Q: The target is an HPt domain-containing protein from Rhodobacterales.

Target sequence: MIDWTRVADLHDEIGEAGFNEVVEVFVQEMDSIVAQLRDAPEPHQLEMTLHALRGGLLNLGFTHVSALCQQGEALAAKGHPDQVDTRSIVQGYDAACQIFLSEVAQRLGHKASAG

Starting minibinder sequence: SVPMTPQQRRHVNLVRQLAQVARREQREKDALPPDSPRARDLQARIDTRLYLIRVFMRRLIEENPALRGVLAAIMAQ

Here is the predicted structure of the unmutated complex.
């Protein structure tokens, strides 16, 4: 599920143009991080990688995937990086990102915010 | 003194806007009990603004290292 209230708040705070720049950069940054998880994440870097991914996901209200990242980050911090379910994180991100990109205009664009 | 592309200028302005939002949210949070639901929500919002700021600053400095001083000034107010 996506927290569209947070998405709308960000949009209202920085305007449509600023929001579009955030979305563009977000997709580039998160896709790069998720690609690292998809390919072969280094166990020693996993805590830091999930921390970074979680931070980005919270910005656009990806609450479910963010929770998965938080659980994985906690496991890695306890010395169990091999127990992190990176497949679920990658799959969750891909699904949430598709939903976000397909719905964001509808959720915000009908009011045709000034930006 | 530092030349910027139009996109870099928009991103520098975005960092400035996000910093202003974060400062406003921090002032509101400081006026609330630390464990209140609103204070926790404001902290989460501030954390996301700071994350975005860091992402844009990193990308800007990678593209144009001379922007480091401009960005530092924005963050110092």
């Amino acid at each position: 599920m996506i927290d569209w209230t947070r998405v709308a708040d960000l949009h209202d705070e920085i305007g449509e143009a600023g929001f579009n720049e955030v979305v563009e950069v977000f997709v580039q940054e998160m896709d790069s991080i998720v690609a690292q998880l998809r390919d072969a994440p280094e166990p020693h870097q996993l805590e830091m990688t999930l921390h970074a991914l979680r931070g980005g996901l919270l910005n656009l209200g990806f609450t479910h995937v963010s929770a998965l990242c938080q659980q994985g980050e906690a496991l890695a911090a306890k010395g169990h990086p091999d127990q992190v379910d990176t497949r679920s994180i990658v799959q969750g991100y891909d699904a949430a990102c598709q939903i976000f990109l397909s719905e964001v205009a509808q959720r915000l664009g009908h009011k045709a915010s000034a930006g | 003194s530092v030349p910027m592309t139009p996109q870099q200028r928009r991103h520098v302005n975005l960092v400035r806007q996000l910093a202003q939002v974060a400062r406003r949210e921090q002032r509101e949070k400081d006026a609330l009990p630390p464990d209140s639901p609103r204070a926790r929500d404001l902290q989460a919002r501030i954390d996301t603004r700071l994350y975005l700021i860091r992402v844009f600053m990193r990308r800007l400095i990678e593209e144009n290292p001379a922007l480091r001083g401009v960005l530092a000034a924005i963050m110092a107010q």

A: All structures here, and all judgments of whether a change helps, harms or maintains binding, are computed rather than measured.

Q: What does F56H do in the binder's second helix?

A: Predicted affinity is much lower. Phe56 rests against the target's Val22 and Val25, whereas the histidine variant has no reliable docked position. A smaller, more polar ring probably suits these hydrophobic side chains poorly.

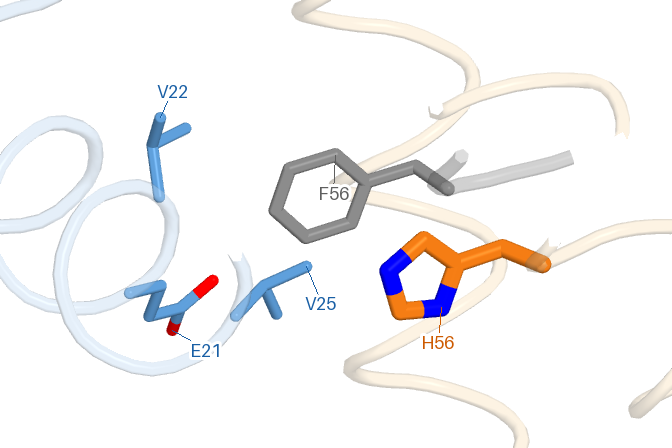
F56H near the target's Glu21, Val22 and Val25, with the old side chain gray, the new one orange and target residues blue. Only one of the repeated predictions is pictured each time, with dashes for its possible hydrogen bonds; only those that persist from model to model count as bonds in the text.

Q: And F56K?

A: It too is predicted to weaken binding greatly, and the binder cannot be placed with confidence. Lysine would bring a charge against the target's two valines, so both results suggest that this position needs a nonpolar group.

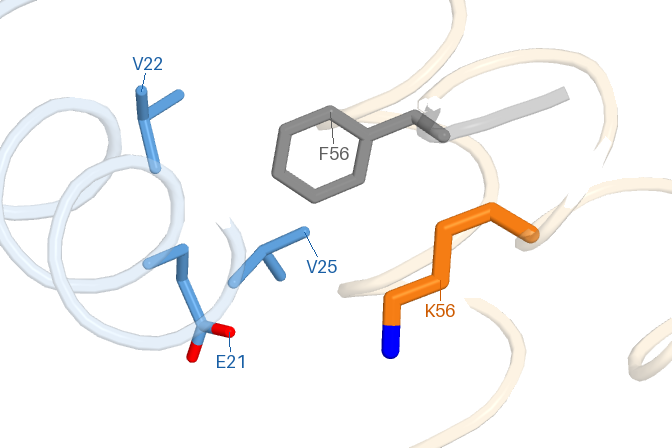
F56K with the target's Glu21, Val22 and Val25.

Q: What about L14D in the first helix with R58A in the second?

A: The modelled interface deteriorates sharply, leaving no dependable arrangement. Leu14 lay against the target's Ile14 and Gly18, and Arg58 formed a salt bridge with its Glu29. Either burying an acid or removing that bridge could be responsible.

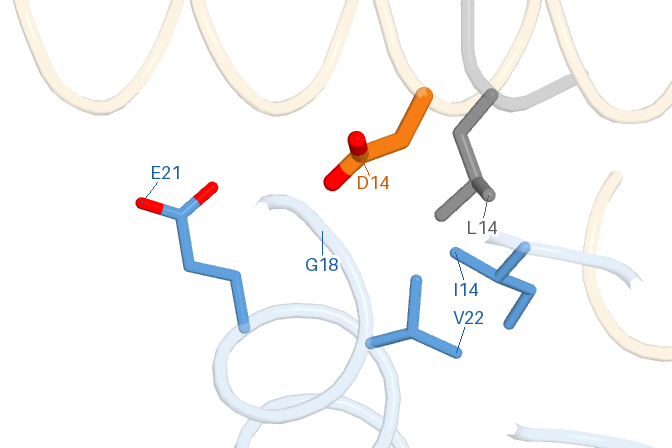
L14D with the target's Ile14, Gly18, Glu21 and Val22.

Q: How does V21K fare in the first helix?

A: It is computed to be unfavorable. Val21 leans on the target's Glu13, but lysine makes no lasting contact despite its complementary charge. The binder also loses packing against the target's Gly18, Ile14 and Asp9, suggesting a shift in how it sits.

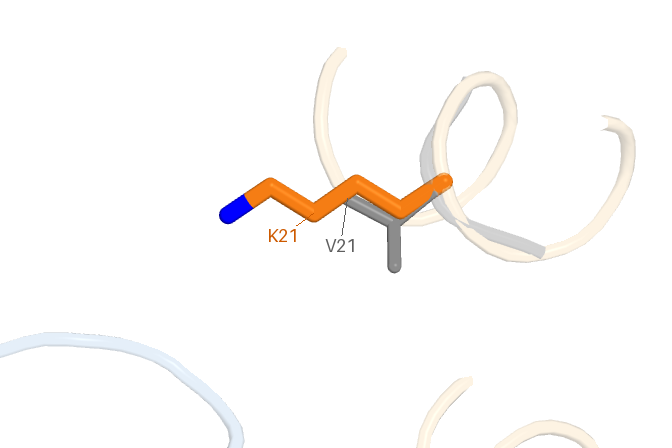
V21K, with the old binder laid onto the new pose and no target residue near enough to draw.

Q: What happens with Y51T and V55K, both in the second helix?

A: Predicted affinity is lower, and the binder's placement becomes uncertain. Tyr51 covered the target's Gly55, Gly56 and Asn59, while Val55 touched its Glu29. Threonine may be too small to cover the surface that glycines leave open, but lysine could also contribute.

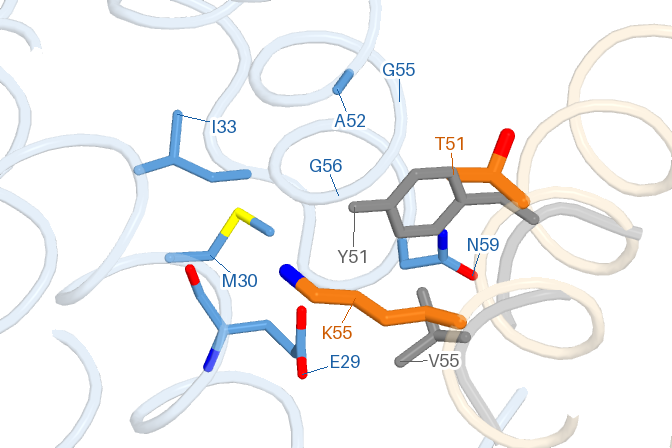
Y51T and V55K laid onto the earlier pose, with the target's Glu29, Met30, Ile33, Ala52, Gly55, Gly56 and Asn59.

Q: And L18H with A44S, one in each helix?

A: The modelled interface improves, making this the best design so far. Leu18 packed against the target's Ile14, while histidine only grazes Ile14 and Leu10. Serine, like alanine before it, just brushes the target's Arg6. Some packing elsewhere disappears, so the contacts do not explain the gain. Both substitutions carry forward.

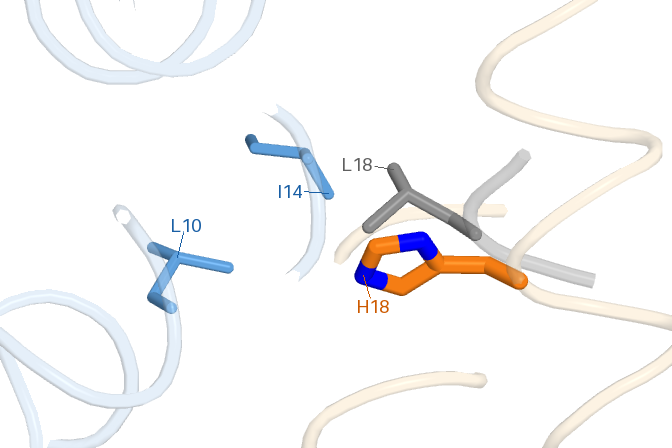
L18H with the target's Leu10 and Ile14.

Q: What does Y51W do on that background?

A: It is predicted to weaken binding substantially. Tyr51 here touches the target's Phe26, Gly55 and Gly56 and hydrogen-bonds to the backbone of its Ala52. Tryptophan keeps Phe26 but trades the rest for Val22 and Asn59. The binder's Leu52 and Val55 lose Phe26, and its Thr48 loses a backbone hydrogen bond with Asn59. Despite some new contacts elsewhere, the larger ring seems to unsettle its neighbors in this design.

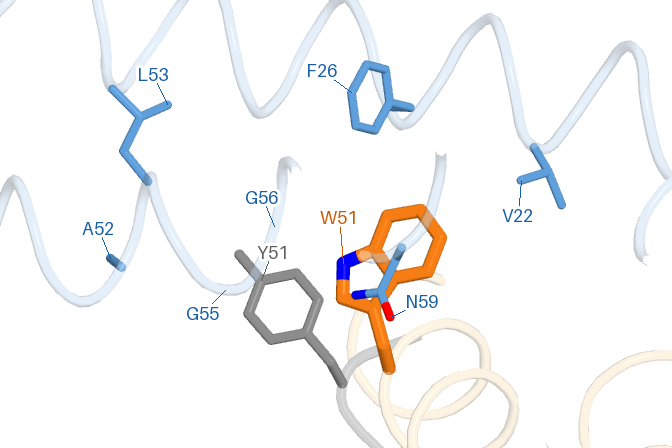
Y51W with the target's Val22, Phe26, Ala52, Leu53, Gly55, Gly56 and Asn59.

Q: What about R59I, farther along the second helix?

A: Predicted affinity is lower. Arg59 packs against the target's Val25, hydrogen-bonds to Gln28 and forms a salt bridge with Glu29. Isoleucine retains only the packing, so arginine's charged tip appears to matter.

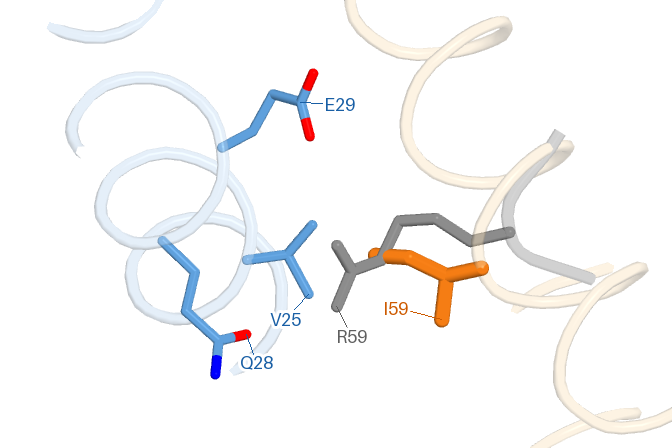
R59I with the target's Val25, Gln28 and Glu29.

Q: And V21I together with R49E?

A: The pair is computed to be unfavorable. Ile21 sits more firmly against the target's Glu13 than valine did. However, Glu49 in the second helix forfeits arginine's salt bridge to Glu13, and the binder's Gln17 loses its hydrogen bond to that residue's backbone. Charge reversal near an acid is a plausible cause, though it is not isolated.

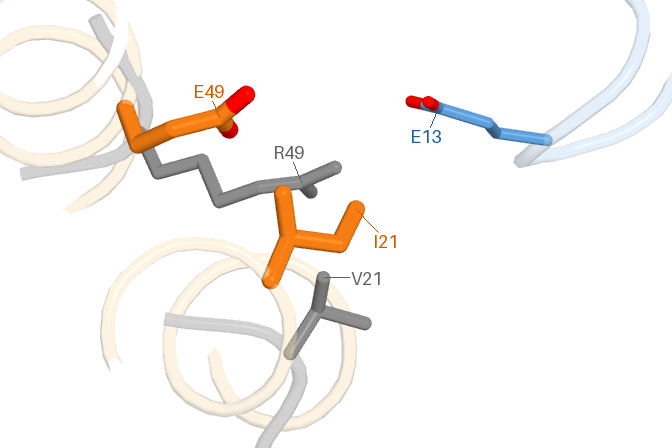
V21I and R49E with the target's Glu13.

Q: What does Q7R do, early in the first helix?

A: Predicted affinity is essentially unchanged, and the best design so far keeps glutamine. Gln7 skims the target's Glu21 and arginine skims its Val25, so the position appears peripheral.

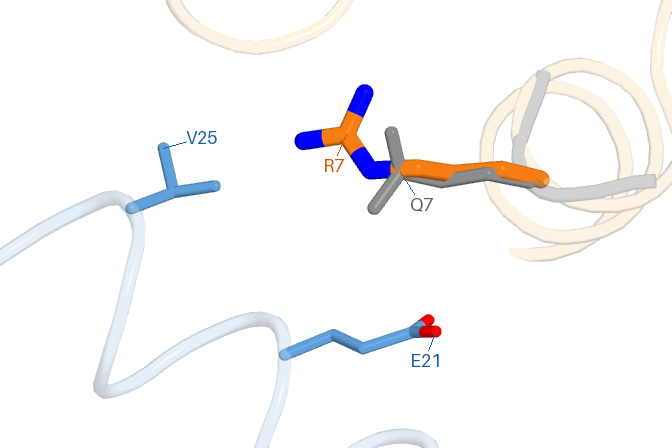
Q7R with the target's Glu21 and Val25.

Q: How about L52D in the second helix?

A: The modelled interface deteriorates markedly. Leu52 nestles against the target's Val22 and Phe26. Aspartate keeps Phe26 and hydrogen-bonds to Asn59, but loses Val22, while the binder's Gln17 and Thr48 lose hydrogen bonds. One new polar contact probably cannot repay the cost of putting a charge in this hydrophobic patch.

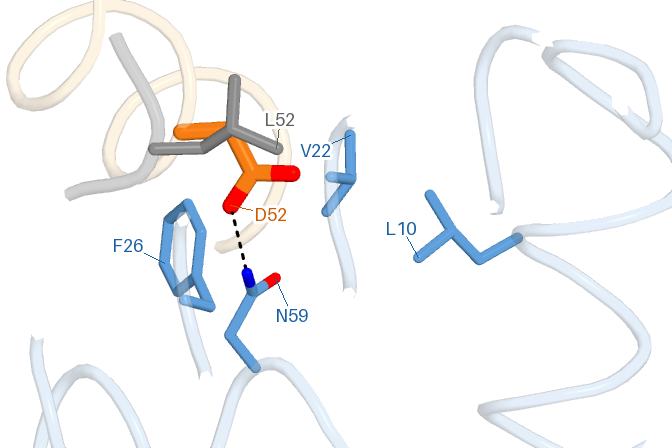
L52D with the target's Leu10, Val22, Phe26 and Asn59.

Q: What follows from R10M with F56L?

A: Together they are predicted to weaken binding. In the first helix, Met10 replaces a salt bridge to the target's Glu21 with packing against Ala17 and Glu21. Leu56 reaches only the target's Val25, whereas phenylalanine also covered Val22 and Phe26. Either loss could outweigh the contacts gained along the first helix.

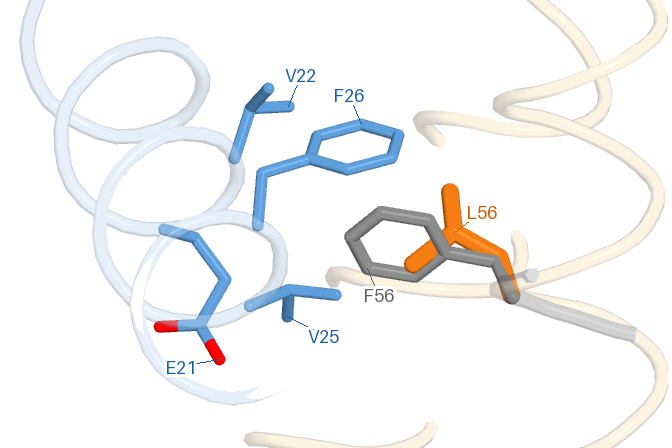
F56L with the target's Glu21, Val22, Val25 and Phe26.

Q: And H11W with R49L?

A: Predicted affinity is lower. Trp11, in the first helix, preserves histidine's hydrogen bond to the target's Glu21 and adds packing against Val25. Leu49 gives up the salt bridge to its Glu13. Both variants lacking Arg49 do worse, which suggests the bridge is useful here, although each has a second substitution.

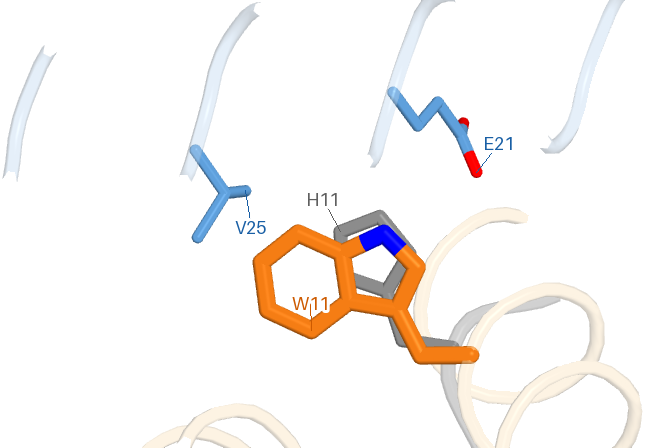
H11W with the target's Glu21 and Val25.

Q: What about Q17E with R59Y?

A: This combination is computed to be strongly unfavorable, with no trustworthy binding position. Glutamate cannot donate the hydrogen bond that Gln17 gave the backbone of the target's Glu13, and tyrosine cannot reproduce Arg59's salt bridge to its Glu29. Both also make the binder less positive against an acidic surface, which may add to the cost.

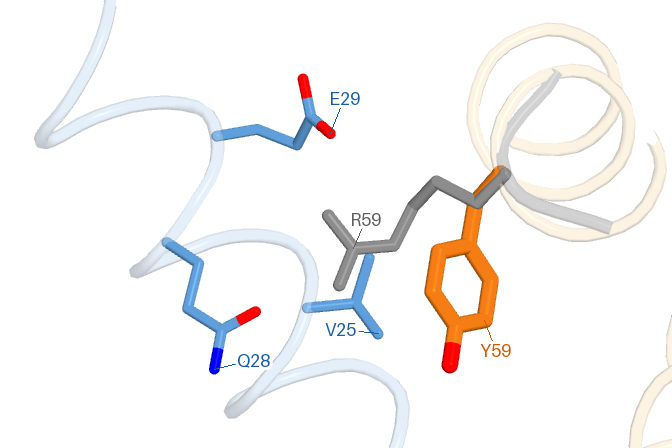
R59Y laid onto the earlier pose, with the target's Val25, Gln28 and Glu29.

Q: What happens with H18L and Y51W together?

A: Predicted affinity is higher, and this becomes the best design so far. Leu18 restores packing against the target's Ile14. Trp51 gives up tyrosine's contacts with the target's Gly55 and Ala52 but spans Phe26, Met30, Gly56 and Asn59. The binder's Arg24 and Arg45 gain salt bridges to the target's Glu13 and Asp9, respectively, though Gln17 and Thr48 lose hydrogen bonds.

Tryptophan did badly alongside His18, so its effect appears to depend on context. Leu18 may seat the binder so that the ring can reach Met30.

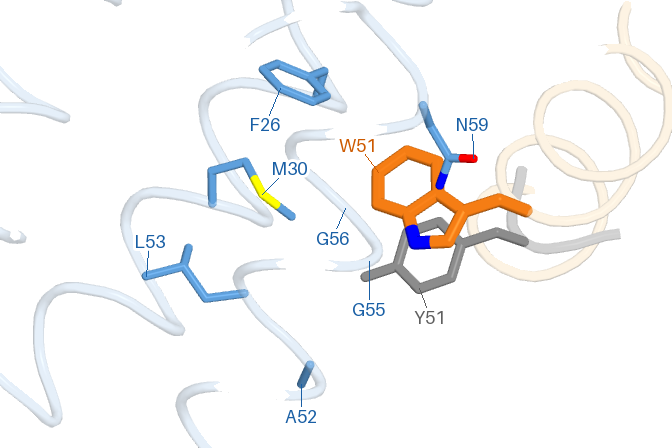
Y51W with the target's Phe26, Met30, Ala52, Leu53, Gly55, Gly56 and Asn59.

Q: And L18D with W51T?

A: The modelled interface deteriorates severely, and no convincing complex emerges. Aspartate puts a charge where leucine met the target's Ile14, and threonine removes the broad ring over its Phe26 and Met30. Either could disrupt the fit.

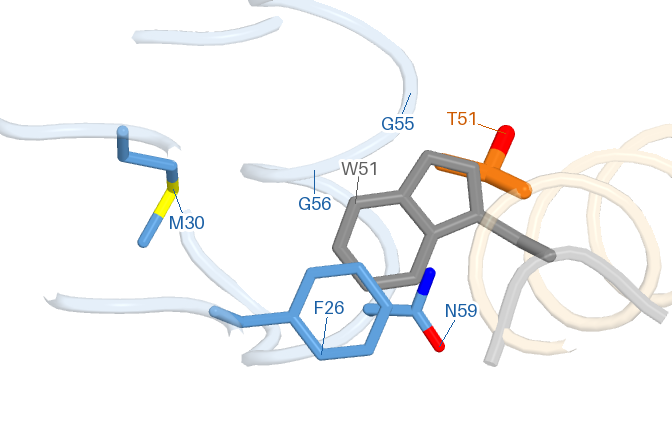
W51T with the target's Phe26, Met30, Gly55, Gly56 and Asn59.

Q: What does V55L do?

A: It is predicted to strengthen binding and joins the best design so far. Valine packed only against the target's Glu29, while the longer leucine also reaches Val25, probably burying more nonpolar surface. The binder's His11 gains packing against the target's Glu21, and Gln17 and Thr48 gain backbone hydrogen bonds with its Ile14 and Asn59, respectively.

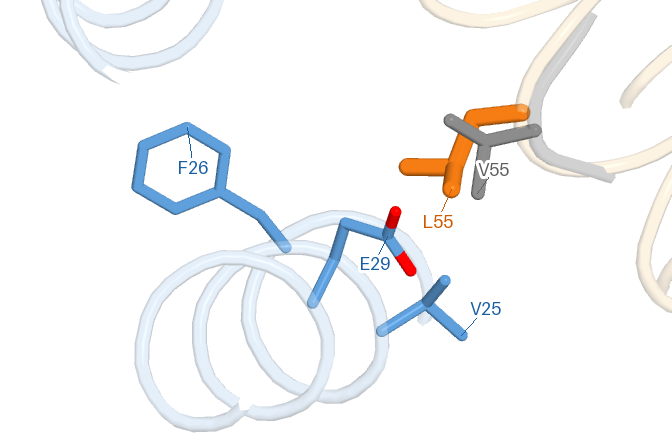
V55L with the target's Val25, Phe26 and Glu29.

Q: How about L14H with S44K?

A: The pair is computed to be unfavorable. Leu14 packs against the target's Ile14, Gly18 and Val22. Histidine keeps Gly18 and gains packing and a hydrogen bond with Glu21, but loses both hydrophobic partners. Ser44 by now hydrogen-bonds to the target's Arg6, where lysine instead brings two positive charges together. Both changes could contribute.

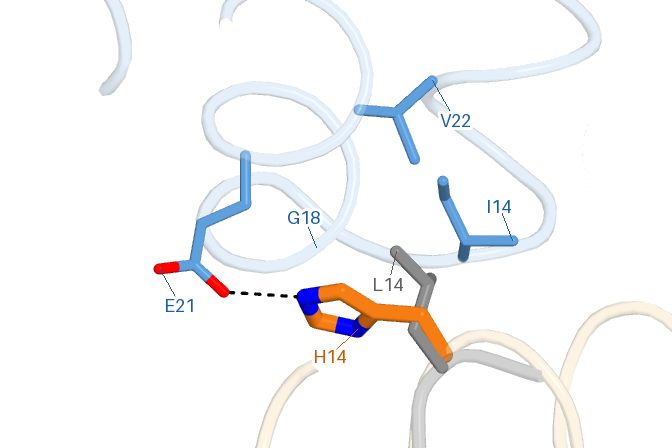
L14H with the target's Ile14, Gly18, Glu21 and Val22.

Q: Which design is best overall?

A: The one carrying A44S, Y51W and V55L, with position 18 back to leucine. Its predicted affinity is much higher than the starting design's, and its interface is modelled with confidence.

Final sequence: SVPMTPQQRRHVNLVRQLAQVARREQREKDALPPDSPRARDLQSRIDTRLWLIRLFMRRLIEENPALRGVLAAIMAQ

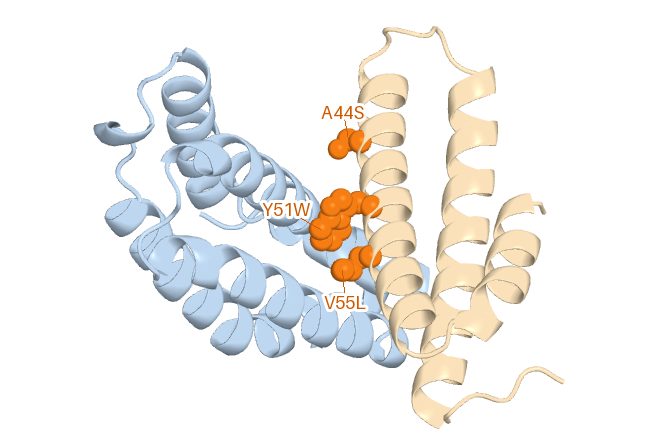
The final complex, with the target pale blue, the binder pale orange and side chains that differ from the start as orange spheres.

Q: What does this target want from a binder?

A: The predictions favor a hydrophobic center. The binder's Leu52, Leu55 and Phe56 cover the patch around the target's Val22 and Val25, and Leu14 and Leu18 meet its Ile14. A large aromatic at binder position 51 covers the area around the target's Phe26 and Gly56, with tryptophan favored only in the presence of Leu18.

Around that center, they favor positive side chains facing the target's acids: Arg10 to Glu21, Arg24 to Glu13, Arg45 to Asp9, and Arg58 and Arg59 to Glu29. Arg59 has the most direct support, and Arg49 also seems worth keeping. Neutral polar groups supply hydrogen bonds, including the binder's Ser44 and Thr48 near the target's Arg6 and Asn59.

The clearest things to avoid are histidine or lysine at binder position 56, aspartate at 52, lysine at 21 and removal of the charge at 59. Paired substitutions also caution, less certainly, against acids at 14 or 18, a small residue at 51 and a positive charge at 44.